Nanobody changes against a PIN family protein from Meiothermus

The target, a putative toxin component of a toxin-antitoxin system: MRIVLDTNVFVSSLLSKPGSTTRRIRKAWEKGAFEVCTSEYQIEEIRRILNEKFRVLTTTSERAELIAEIRKACILIEPKQKRGLSKDEDDNPLLDLAVEAGAQYMVSGDEHVVSVKHKRLKILTPAQFLEQIKQSL

The starting nanobody (VHH): EVQLVESGGGLVQTGDSLRLSCAASGSIDVGNPTAWFRQAPGKQRELVARVNSDGKIYYADFAKVRFTISRDTAKQTVYLQMSSLRPEDTAVYYCAVLQDLTMYWGQGTQVTVSS

A model of the two together, with the target as the first chain:
Amino acid sequence: MRIVLDTNVFVSSLLSKPGSTTRRIRKAWEKGAFEVCTSEYQIEEIRRILNEKFRVLTTTSERAELIAEIRKACILIEPKQKRGLSKDEDDNPLLDLAVEAGAQYMVSGDEHVVSVKHKRLKILTPAQFLEQIKQSL
Amino acid sequence: EVQLVESGGGLVQTGDSLRLSCAASGSIDVGNPTAWFRQAPGKQRELVARVNSDGKIYYADFAKVRFTISRDTAKQTVYLQMSSLRPEDTAVYYCAVLQDLTMYWGQGTQVTVSS
């Protein structure tokens, strides 16, 4: 099963306390419950967020190690088509990634993203996704 | 009303020790990344120590030998034990917690070290 994590969900899963919703998603990922797809666009977005918002809580070495781990652990997909699935253009690179990767789920805390409809891609909140995979754990 | 409240600051002499406390209330959980910062007059706020969500600790160079960060998640409290205090440690000390990608800050506690 392939999924895409919204960038904020991704970053939260790396930083949040044990037992949080996003940390539980990361724990399921580490146990092999699903595969996470990413793109160079998303990796650069993650790097930017770590450098701009979380510099005071991370070292340059820690940020570089996190990016290297993401590249190693994820399936790298480079979307070739712009599909315009959302009116918010900032959402479209991740939606295009999810469709191109053949992802079954995209996980987002953003209500605008969750409202996007697609026949093969289900877009869930982190809590809904954990509930969806409860039987596979 | 989410709050971080620092305490334990005061006026002390060179060589003294102080223990700072930071009590979290409301929905803040100190199991998330937690840190102490300080700001001396006319200077930028600087990291003193932090502990990440997995318990890994980092100290600034000036703090490595003399200061110890710890936390008690049952009491929702973070501590900074400071020893061998020097006049250059004079600053307002702040605790901070990173939760849900938001940095929460306390109002600070003054530490003044006289020569």
């Amino acid at each position: 099963m392939r999924i895409v994590l919204d960038t904020n969900v991704f970053v939260s899963s790396l930083l949040s306390k044990p037992g949080s919703t996003t940390r539980r998603i990361r724990k399921a990922w580490e146990k092999g419950a699903f595969e996470v797809c990413t793109s160079e666009y998303q990796i650069e977005e993650i790097r930017r967020i770590l450098n701009e918002k979380f510099r005071v809580l991370t070292t340059t070495s820690e940020r570089a190690e996190l990016i290297a781990e993401i590249r190693k652990a994820c399936i790298l997909i480079e979307p070739k088509q712009k599909r315009g699935l959302s009116k918010d253009e900032d959402d479209n690179p991740l939606l295009d990634l999810a469709v191109e990767a053949g992802a079954q789920y995209m996980v987002s805390g953003d209500e605008h993203v969750v409202s996007v409809k697609h026949k093969r891609l289900k877009i869930l909140t982190p809590a809904q996704f954990l509930e969806q995979i409860k039987q596979s754990l | 009303e989410v709050q971080l409240v620092e305490s334990g600051g005061g006026l002390v002499q060179t060589g003294d020790s102080l223990r700072l406390s930071c009590a979290a209330s409301g929905s803040i959980d100190v199991g998330n990344p937690t840190a102490w910062f300080r700001q001396a007059p006319g200077k930028q706020r600087e990291l003193v120590a932090r502990v990440n969500s997995d318990g890994k600790i980092y100290y600034a160079d000036f703090a490595k030998v003399r200061f110890t960060i710890s936390r008690d998640t049952a009491k929702q409290t973070v501590y900074l034990q400071m020893s061998s205090l020097r006049p250059e440690d004079t600053a307002v000390y702040y605790c901070a917690v990173l939760q849900d990608l938001t940095m929460y800050w306390g109002q600070g506690t003054q530490v003044t070290v006289s020569s």

The site combined helical target residues, including Leu15, Arg23, Phe54 and Glu62, with loops around Lys17 and from Val56 to Thr59. The binder reached it with all three CDRs and framework Phe37. Numbering runs sequentially along each chain, without an antibody scheme. All structures and effects on binding came from computational prediction, not measurement. Each step was compared with the template, the best design up to that point.

Step 1 changed the binder's Asp54 to Asn in CDR2, where Asp had formed a salt bridge with target Arg23. The modelled interaction was about as strong as before, and the template stayed. Asn hydrogen-bonded to Arg23, so a neutral partner apparently sufficed.

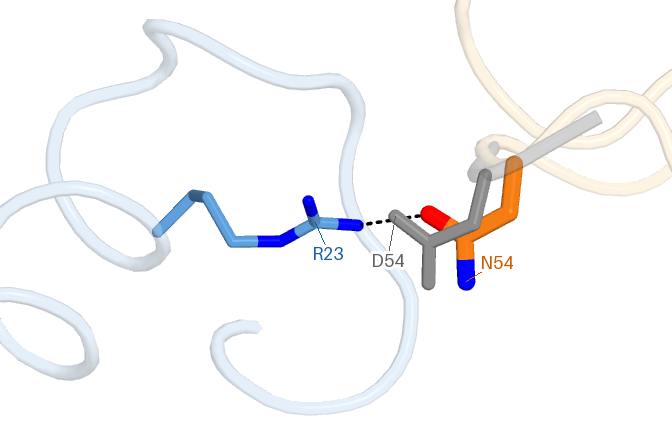
Asp54 to Asn beside target Arg23, with the old side chain gray, the new one orange and target residues blue. In every panel, a dashed line is a polar contact in that particular model; the text follows the consensus of the predictions, so the two can differ.

Step 2 changed Arg50 to Gly in CDR2. Arg had lain against target Leu57, hydrogen-bonded to its backbone and formed a salt bridge with Glu62. Predicted binding was stronger, and this became the template. Gly made no lasting contact, but binder Tyr58 took over the packing and backbone bond at Leu57, perhaps using the vacated room.

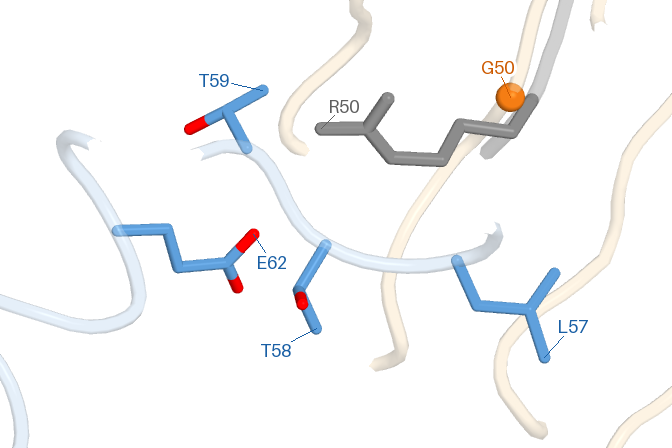
Arg50 to Gly, with target Leu57, Thr58, Thr59 and Glu62.

Step 3 tried Asp54 to Asn on the Gly50 template, again replacing the salt bridge partner of target Arg23. It was predicted to be harmless but no improvement, and was not kept. A hydrogen bond once more stood in for the charge pair, while binder Tyr58 stopped packing against Leu57.

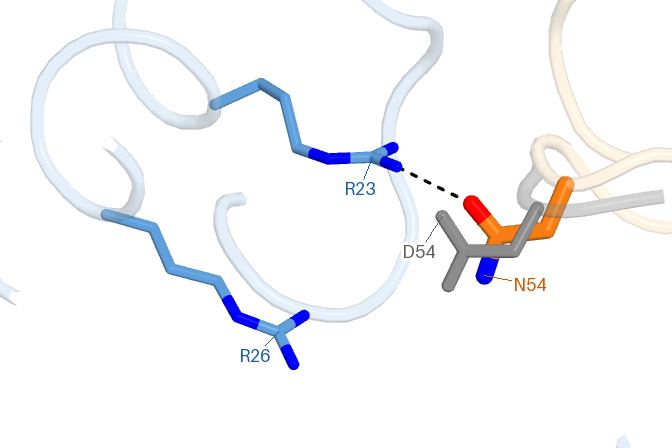
Asp54 to Asn, with target Arg23 and Arg26.

Step 4 changed Asn52 to Thr, at a CDR2 position that had hydrogen-bonded to target Glu62. Predicted binding hardly moved, so Asn remained. Thr only grazed Glu62, suggesting that the bond contributed little in this setting.

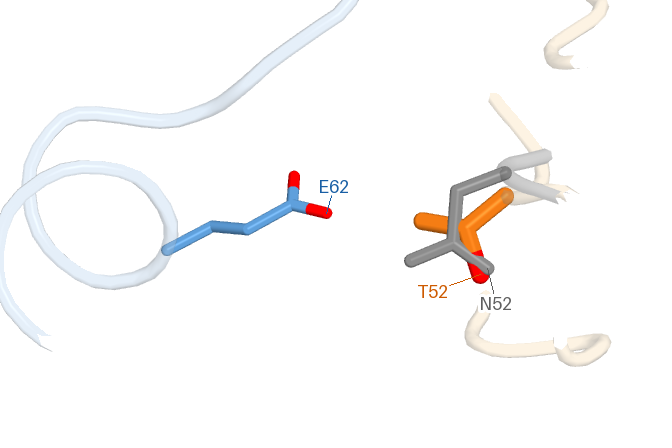
Asn52 to Thr near target Glu62.

Step 5 combined Gly50 to Arg, Asn52 to Thr and Asp54 to Asn. Gly50 had lacked a stable contact, Asn52 had bonded to target Glu62, and Asp54 had paired with Arg23. The modelled interaction became much stronger, and all three changes entered the template.

Arg50 now lay against target Val56 and Leu57 and bonded to the backbone of Val56 and Thr58. Thr52 rested on Thr58, and Asn54, whose amide can both donate and accept hydrogen bonds, linked Arg23 and Glu62. Binder Pro33, Leu47 and Lys56 gained contacts with the Val56 to Thr59 loop, while Phe37 and Tyr58 lost theirs. None of these residue choices had been favored singly, so the gain probably arose from their joint fit.

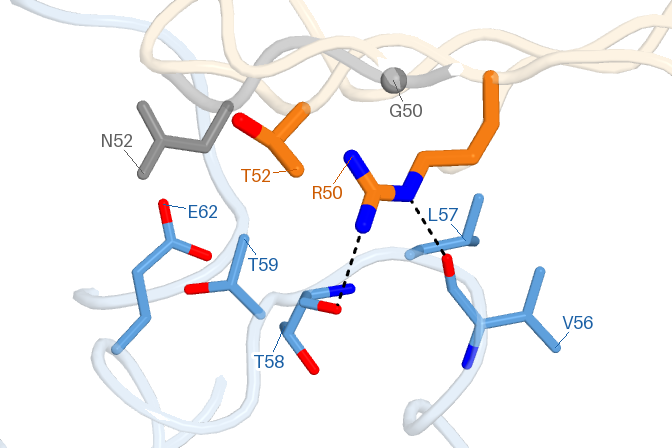
Gly50 to Arg and Asn52 to Thr, with target Val56 to Thr59 and Glu62.

Step 6 changed Gly31 to Asp in CDR1, where Gly had just brushed target Lys17. This was predicted to be highly damaging and was dropped. Asp touched Lys17 without forming a salt bridge. Binder Pro33 lost Leu57, Thr52 lost Thr58, and Ser53 lost its backbone bond to Leu15, suggesting that the disturbance spread beyond CDR1.

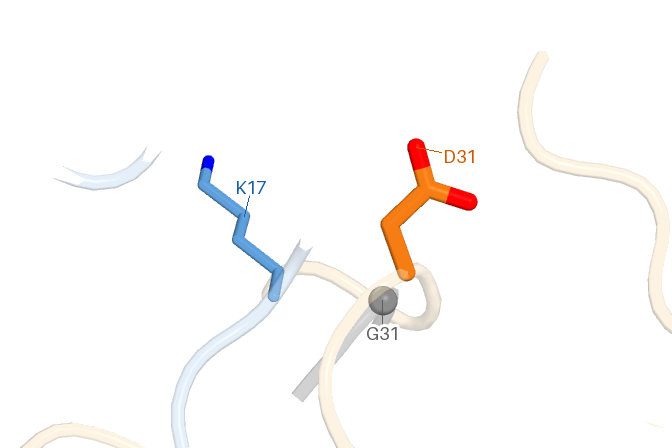
Gly31 to Asp beside target Lys17.

Step 7 changed Ser53 to Glu in CDR2. Ser had hydrogen-bonded to target Arg23 and the backbone of Leu15 and Ser16. Predicted binding was far weaker, and Ser stayed. Glu pressed against Leu14 and Leu15 and made none of those bonds. A long, charged side chain probably fitted poorly where a small hydroxyl had reached the backbone.

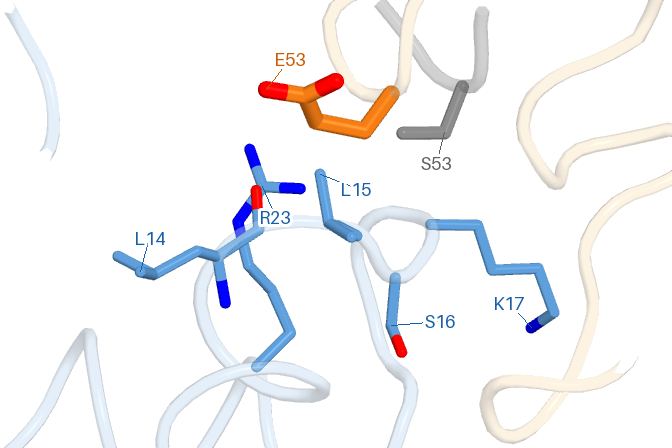
Ser53 to Glu, with target Leu14 to Lys17 and Arg23.

Step 8 changed Leu98 to Val in CDR3, where Leu had nestled against target Leu15, Phe54 and Leu57. The change was predicted to destabilize the complex greatly and was discarded. Val kept Phe54 and Leu57 but missed Leu15, and CDR2 contacts shifted. On this template, the extra reach of Leu seemed to matter.

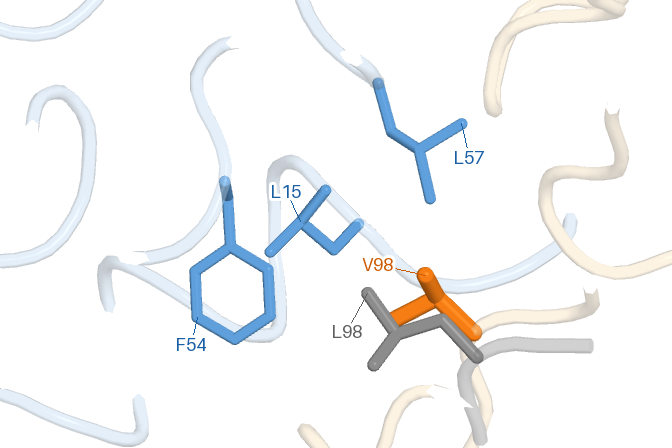
Leu98 to Val, with target Leu15, Phe54 and Leu57.

Step 9 changed Leu101 to Ile, at a CDR3 position touching target Asn8, Val11, Ser12 and Phe54. The modelled interaction weakened sharply, so Leu was retained. Ile lost Val11, while binder Arg50 lost its packing on Val56 and Lys56 left Thr59. Branching nearer the backbone may have fitted badly, though the contacts hardly explained so large an effect.

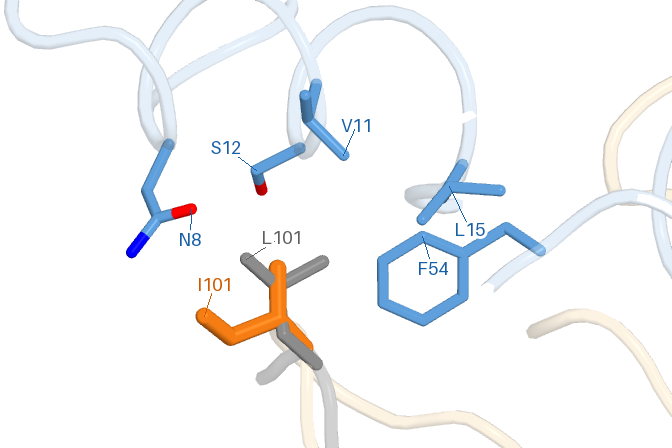
Leu101 to Ile, with target Asn8, Val11, Ser12, Leu15 and Phe54.

Step 10 changed Leu98 to Trp, replacing the side chain that met target Leu15, Phe54 and Leu57. This was predicted to be very harmful and was rejected. No reliable binding arrangement emerged, plausibly because the indole ring was too bulky for the hydrophobic patch.

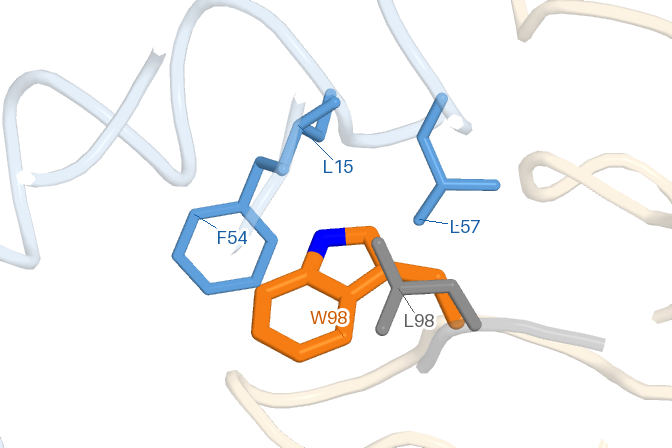
Leu98 to Trp, with target Leu15, Phe54 and Leu57.

Step 11 changed Asn54 to Lys, where Asn had linked target Arg23 and Glu62. Predicted binding fell steeply, and the template stood. The nanobody could not be placed with confidence. Since Asp and Asn had both been accommodated, the likely problem was a long, positive side chain next to Arg23.

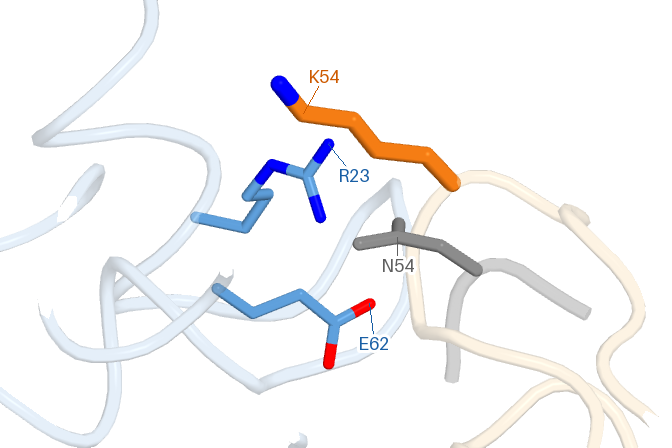
Asn54 to Lys, with target Arg23 and Glu62.

Step 12 changed Thr52 to Lys, where Thr had rested on target Thr58. It was predicted to be strongly destabilizing and was set aside. The modelled complex was too uncertain to read contacts from. Although Glu62 offered an opposite charge nearby, Lys may have needed more room than Asn or Thr.

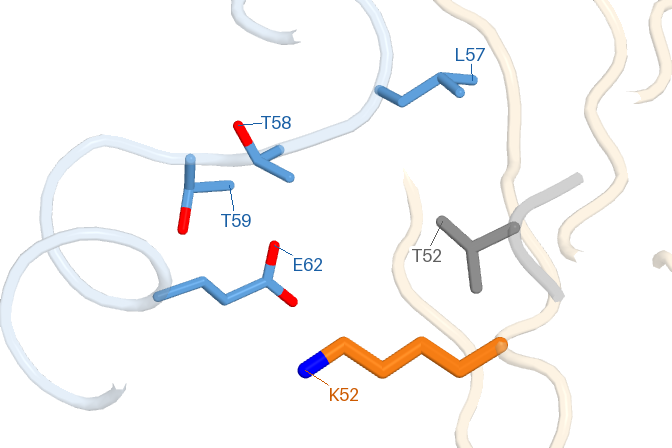
Thr52 to Lys, with target Leu57, Thr58, Thr59 and Glu62.

Step 13 changed Arg50 to Phe. Arg had covered target Val56 and Leu57 and bonded to the backbone of Val56 and Thr58. The change was predicted to be tolerated, with no clear gain, so Arg stayed. Phe lay along Val56, Leu57 and Thr58, and binder Thr52 gained a hydrogen bond to Glu62. These contacts apparently compensated for the lost backbone bonds.

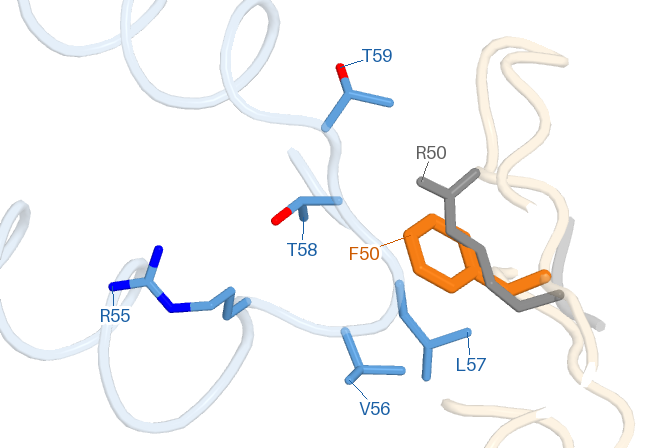
Arg50 to Phe, with target Arg55 to Thr59.

Step 14 changed Pro33 to Tyr in CDR1, where Pro had touched target Leu15 and Leu57. The modelled interaction got weaker, and Pro was kept. Tyr met the same leucines, but binder Leu47 and Arg50 lost Val56, with Arg50 pairing with Glu62 instead. The larger ring probably displaced its neighbors.

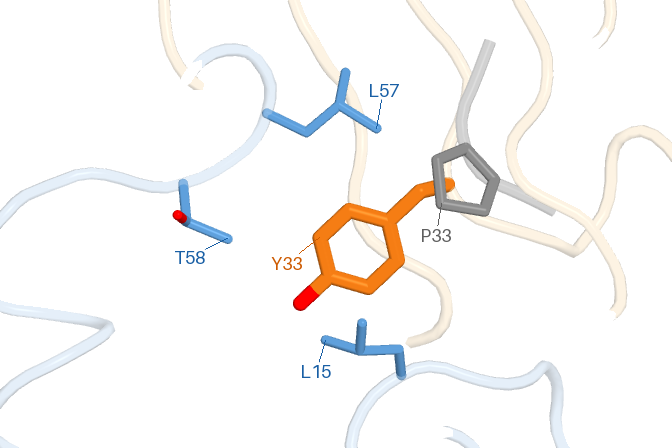
Pro33 to Tyr, with target Leu15, Leu57 and Thr58.

Step 15 changed Leu98 to Ser, again at the contact with target Leu15, Phe54 and Leu57. Predicted binding was much weaker, so the change went no further. No dependable complex was obtained. A small polar residue presumably left the hydrophobic patch poorly covered.

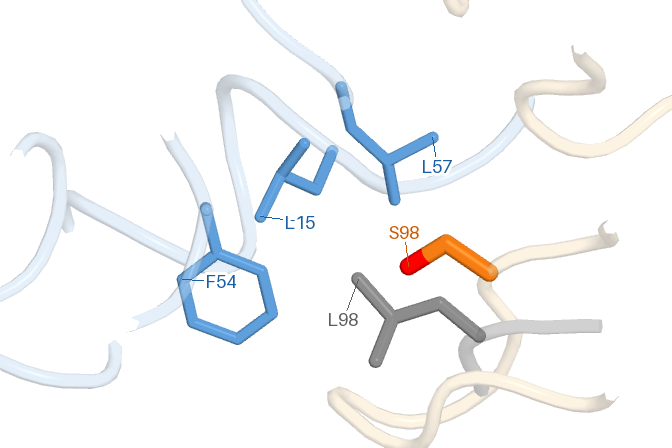
Leu98 to Ser, with target Leu15, Phe54 and Leu57.

Step 16 combined Asp29 to Ser, Asn32 to Ile and Leu98 to Ile. In CDR1, Asp29 had formed a salt bridge with target Lys17 and Asn32 had bonded to its backbone, while Leu98 had covered Leu15, Phe54 and Leu57. The set was predicted to be severely damaging and was dropped. The binder's position became uncertain. Losing the polar hold on Lys17 or reshaping residue 98 could have been responsible, but the effects could not be separated.

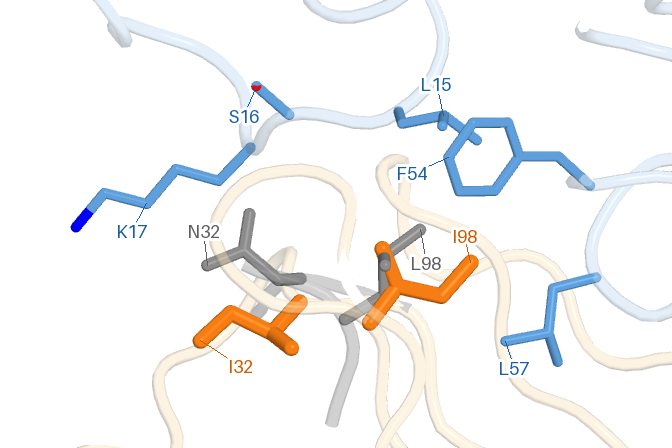
Leu98 to Ile and Asn32 to Ile, with target Leu15, Ser16, Lys17, Phe54 and Leu57.

Step 17 changed Tyr58 to Gly in CDR2, where Tyr no longer had a persistent target contact. This was predicted to be advantageous and became the template. Gly made no lasting contact either. Binder Thr52 gained packing and a hydrogen bond with Glu62, while Ser53 traded its backbone bonds to Leu15 and Ser16 for packing against Leu15. The benefit was probably indirect, perhaps from letting CDR2 settle differently.

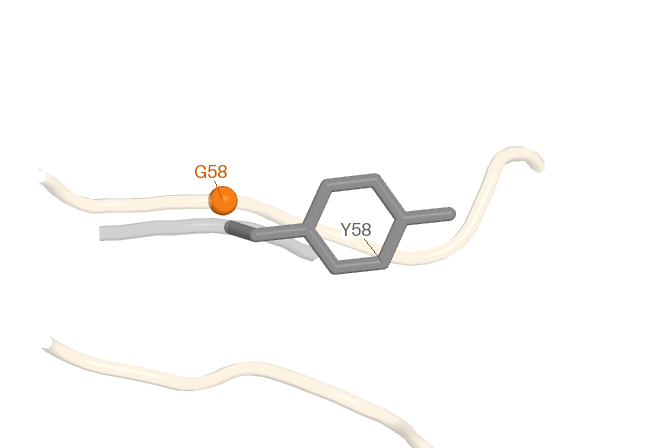
Tyr58 to Gly, with no target residue near enough to be drawn.

Step 18 combined Gly31 to Leu, Leu98 to Val and Met103 to Leu. Gly31 had grazed target Lys17 and Pro18, Leu98 had met Leu15, Phe54 and Leu57, and Met103 in CDR3 had rested on Leu57. The modelled interaction was essentially unchanged, and the template stayed. Leu31 remained peripheral, Val98 again missed Leu15, Leu103 scarcely reached Leu57, and binder Phe37 regained Val56. The contacts did not explain why Val98 was tolerated here, though its cost evidently depended on the accompanying changes or on Gly58.

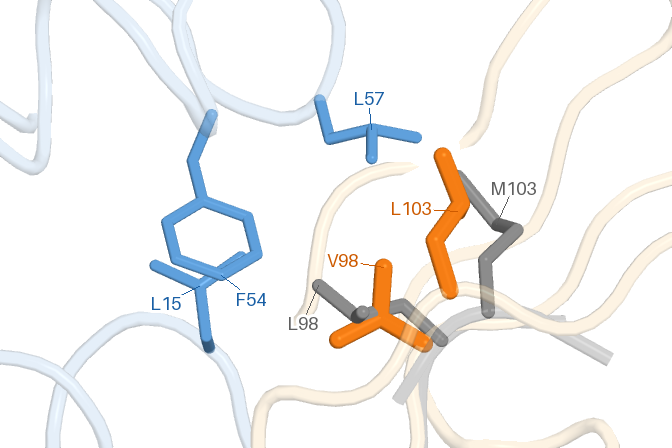
Leu98 to Val and Met103 to Leu, with target Leu15, Phe54 and Leu57.

The best design came from step 17 and carried Asn52 to Thr, Asp54 to Asn and Tyr58 to Gly, with Arg50 restored. Its interface was modelled with confidence, and its predicted binding was far stronger than at the start.

Its sequence: EVQLVESGGGLVQTGDSLRLSCAASGSIDVGNPTAWFRQAPGKQRELVARVTSNGKIGYADFAKVRFTISRDTAKQTVYLQMSSLRPEDTAVYYCAVLQDLTMYWGQGTQVTVSS

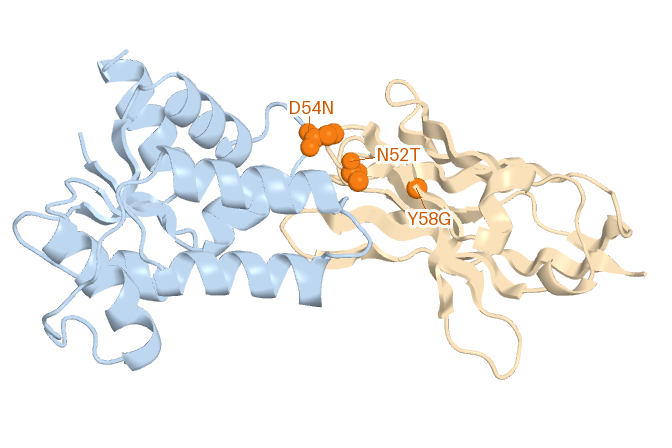
The final complex, with the target pale blue, the binder pale orange and side chains differing from the start as orange spheres.

The predictions favored close-fitting nonpolar side chains over target Leu15, Phe54 and Leu57: binder Pro33, Leu98 and Leu101, supported by Met103. Along the target's Val56 to Thr59 loop, position 50 accepted Arg or Phe once Thr52 and Asn54 were present, with Leu47 and Lys56 adding contacts and Gly preferred over Tyr at 58. Around target Arg23 and Glu62, they favored short polar residues, namely Thr52, Ser53 and Asn54. Binder Asp29 and Asn32 held target Lys17, although neither was tested alone.

The predictions argued against Lys at binder positions 52 or 54, Glu at 53, Asp at 31, Tyr at 33, Ile at 101, and Trp or Ser at 98, where Val passed only in combination. Opposite charges nearby did not guarantee a predicted gain, and the largest advance came from neighboring CDR2 changes made together.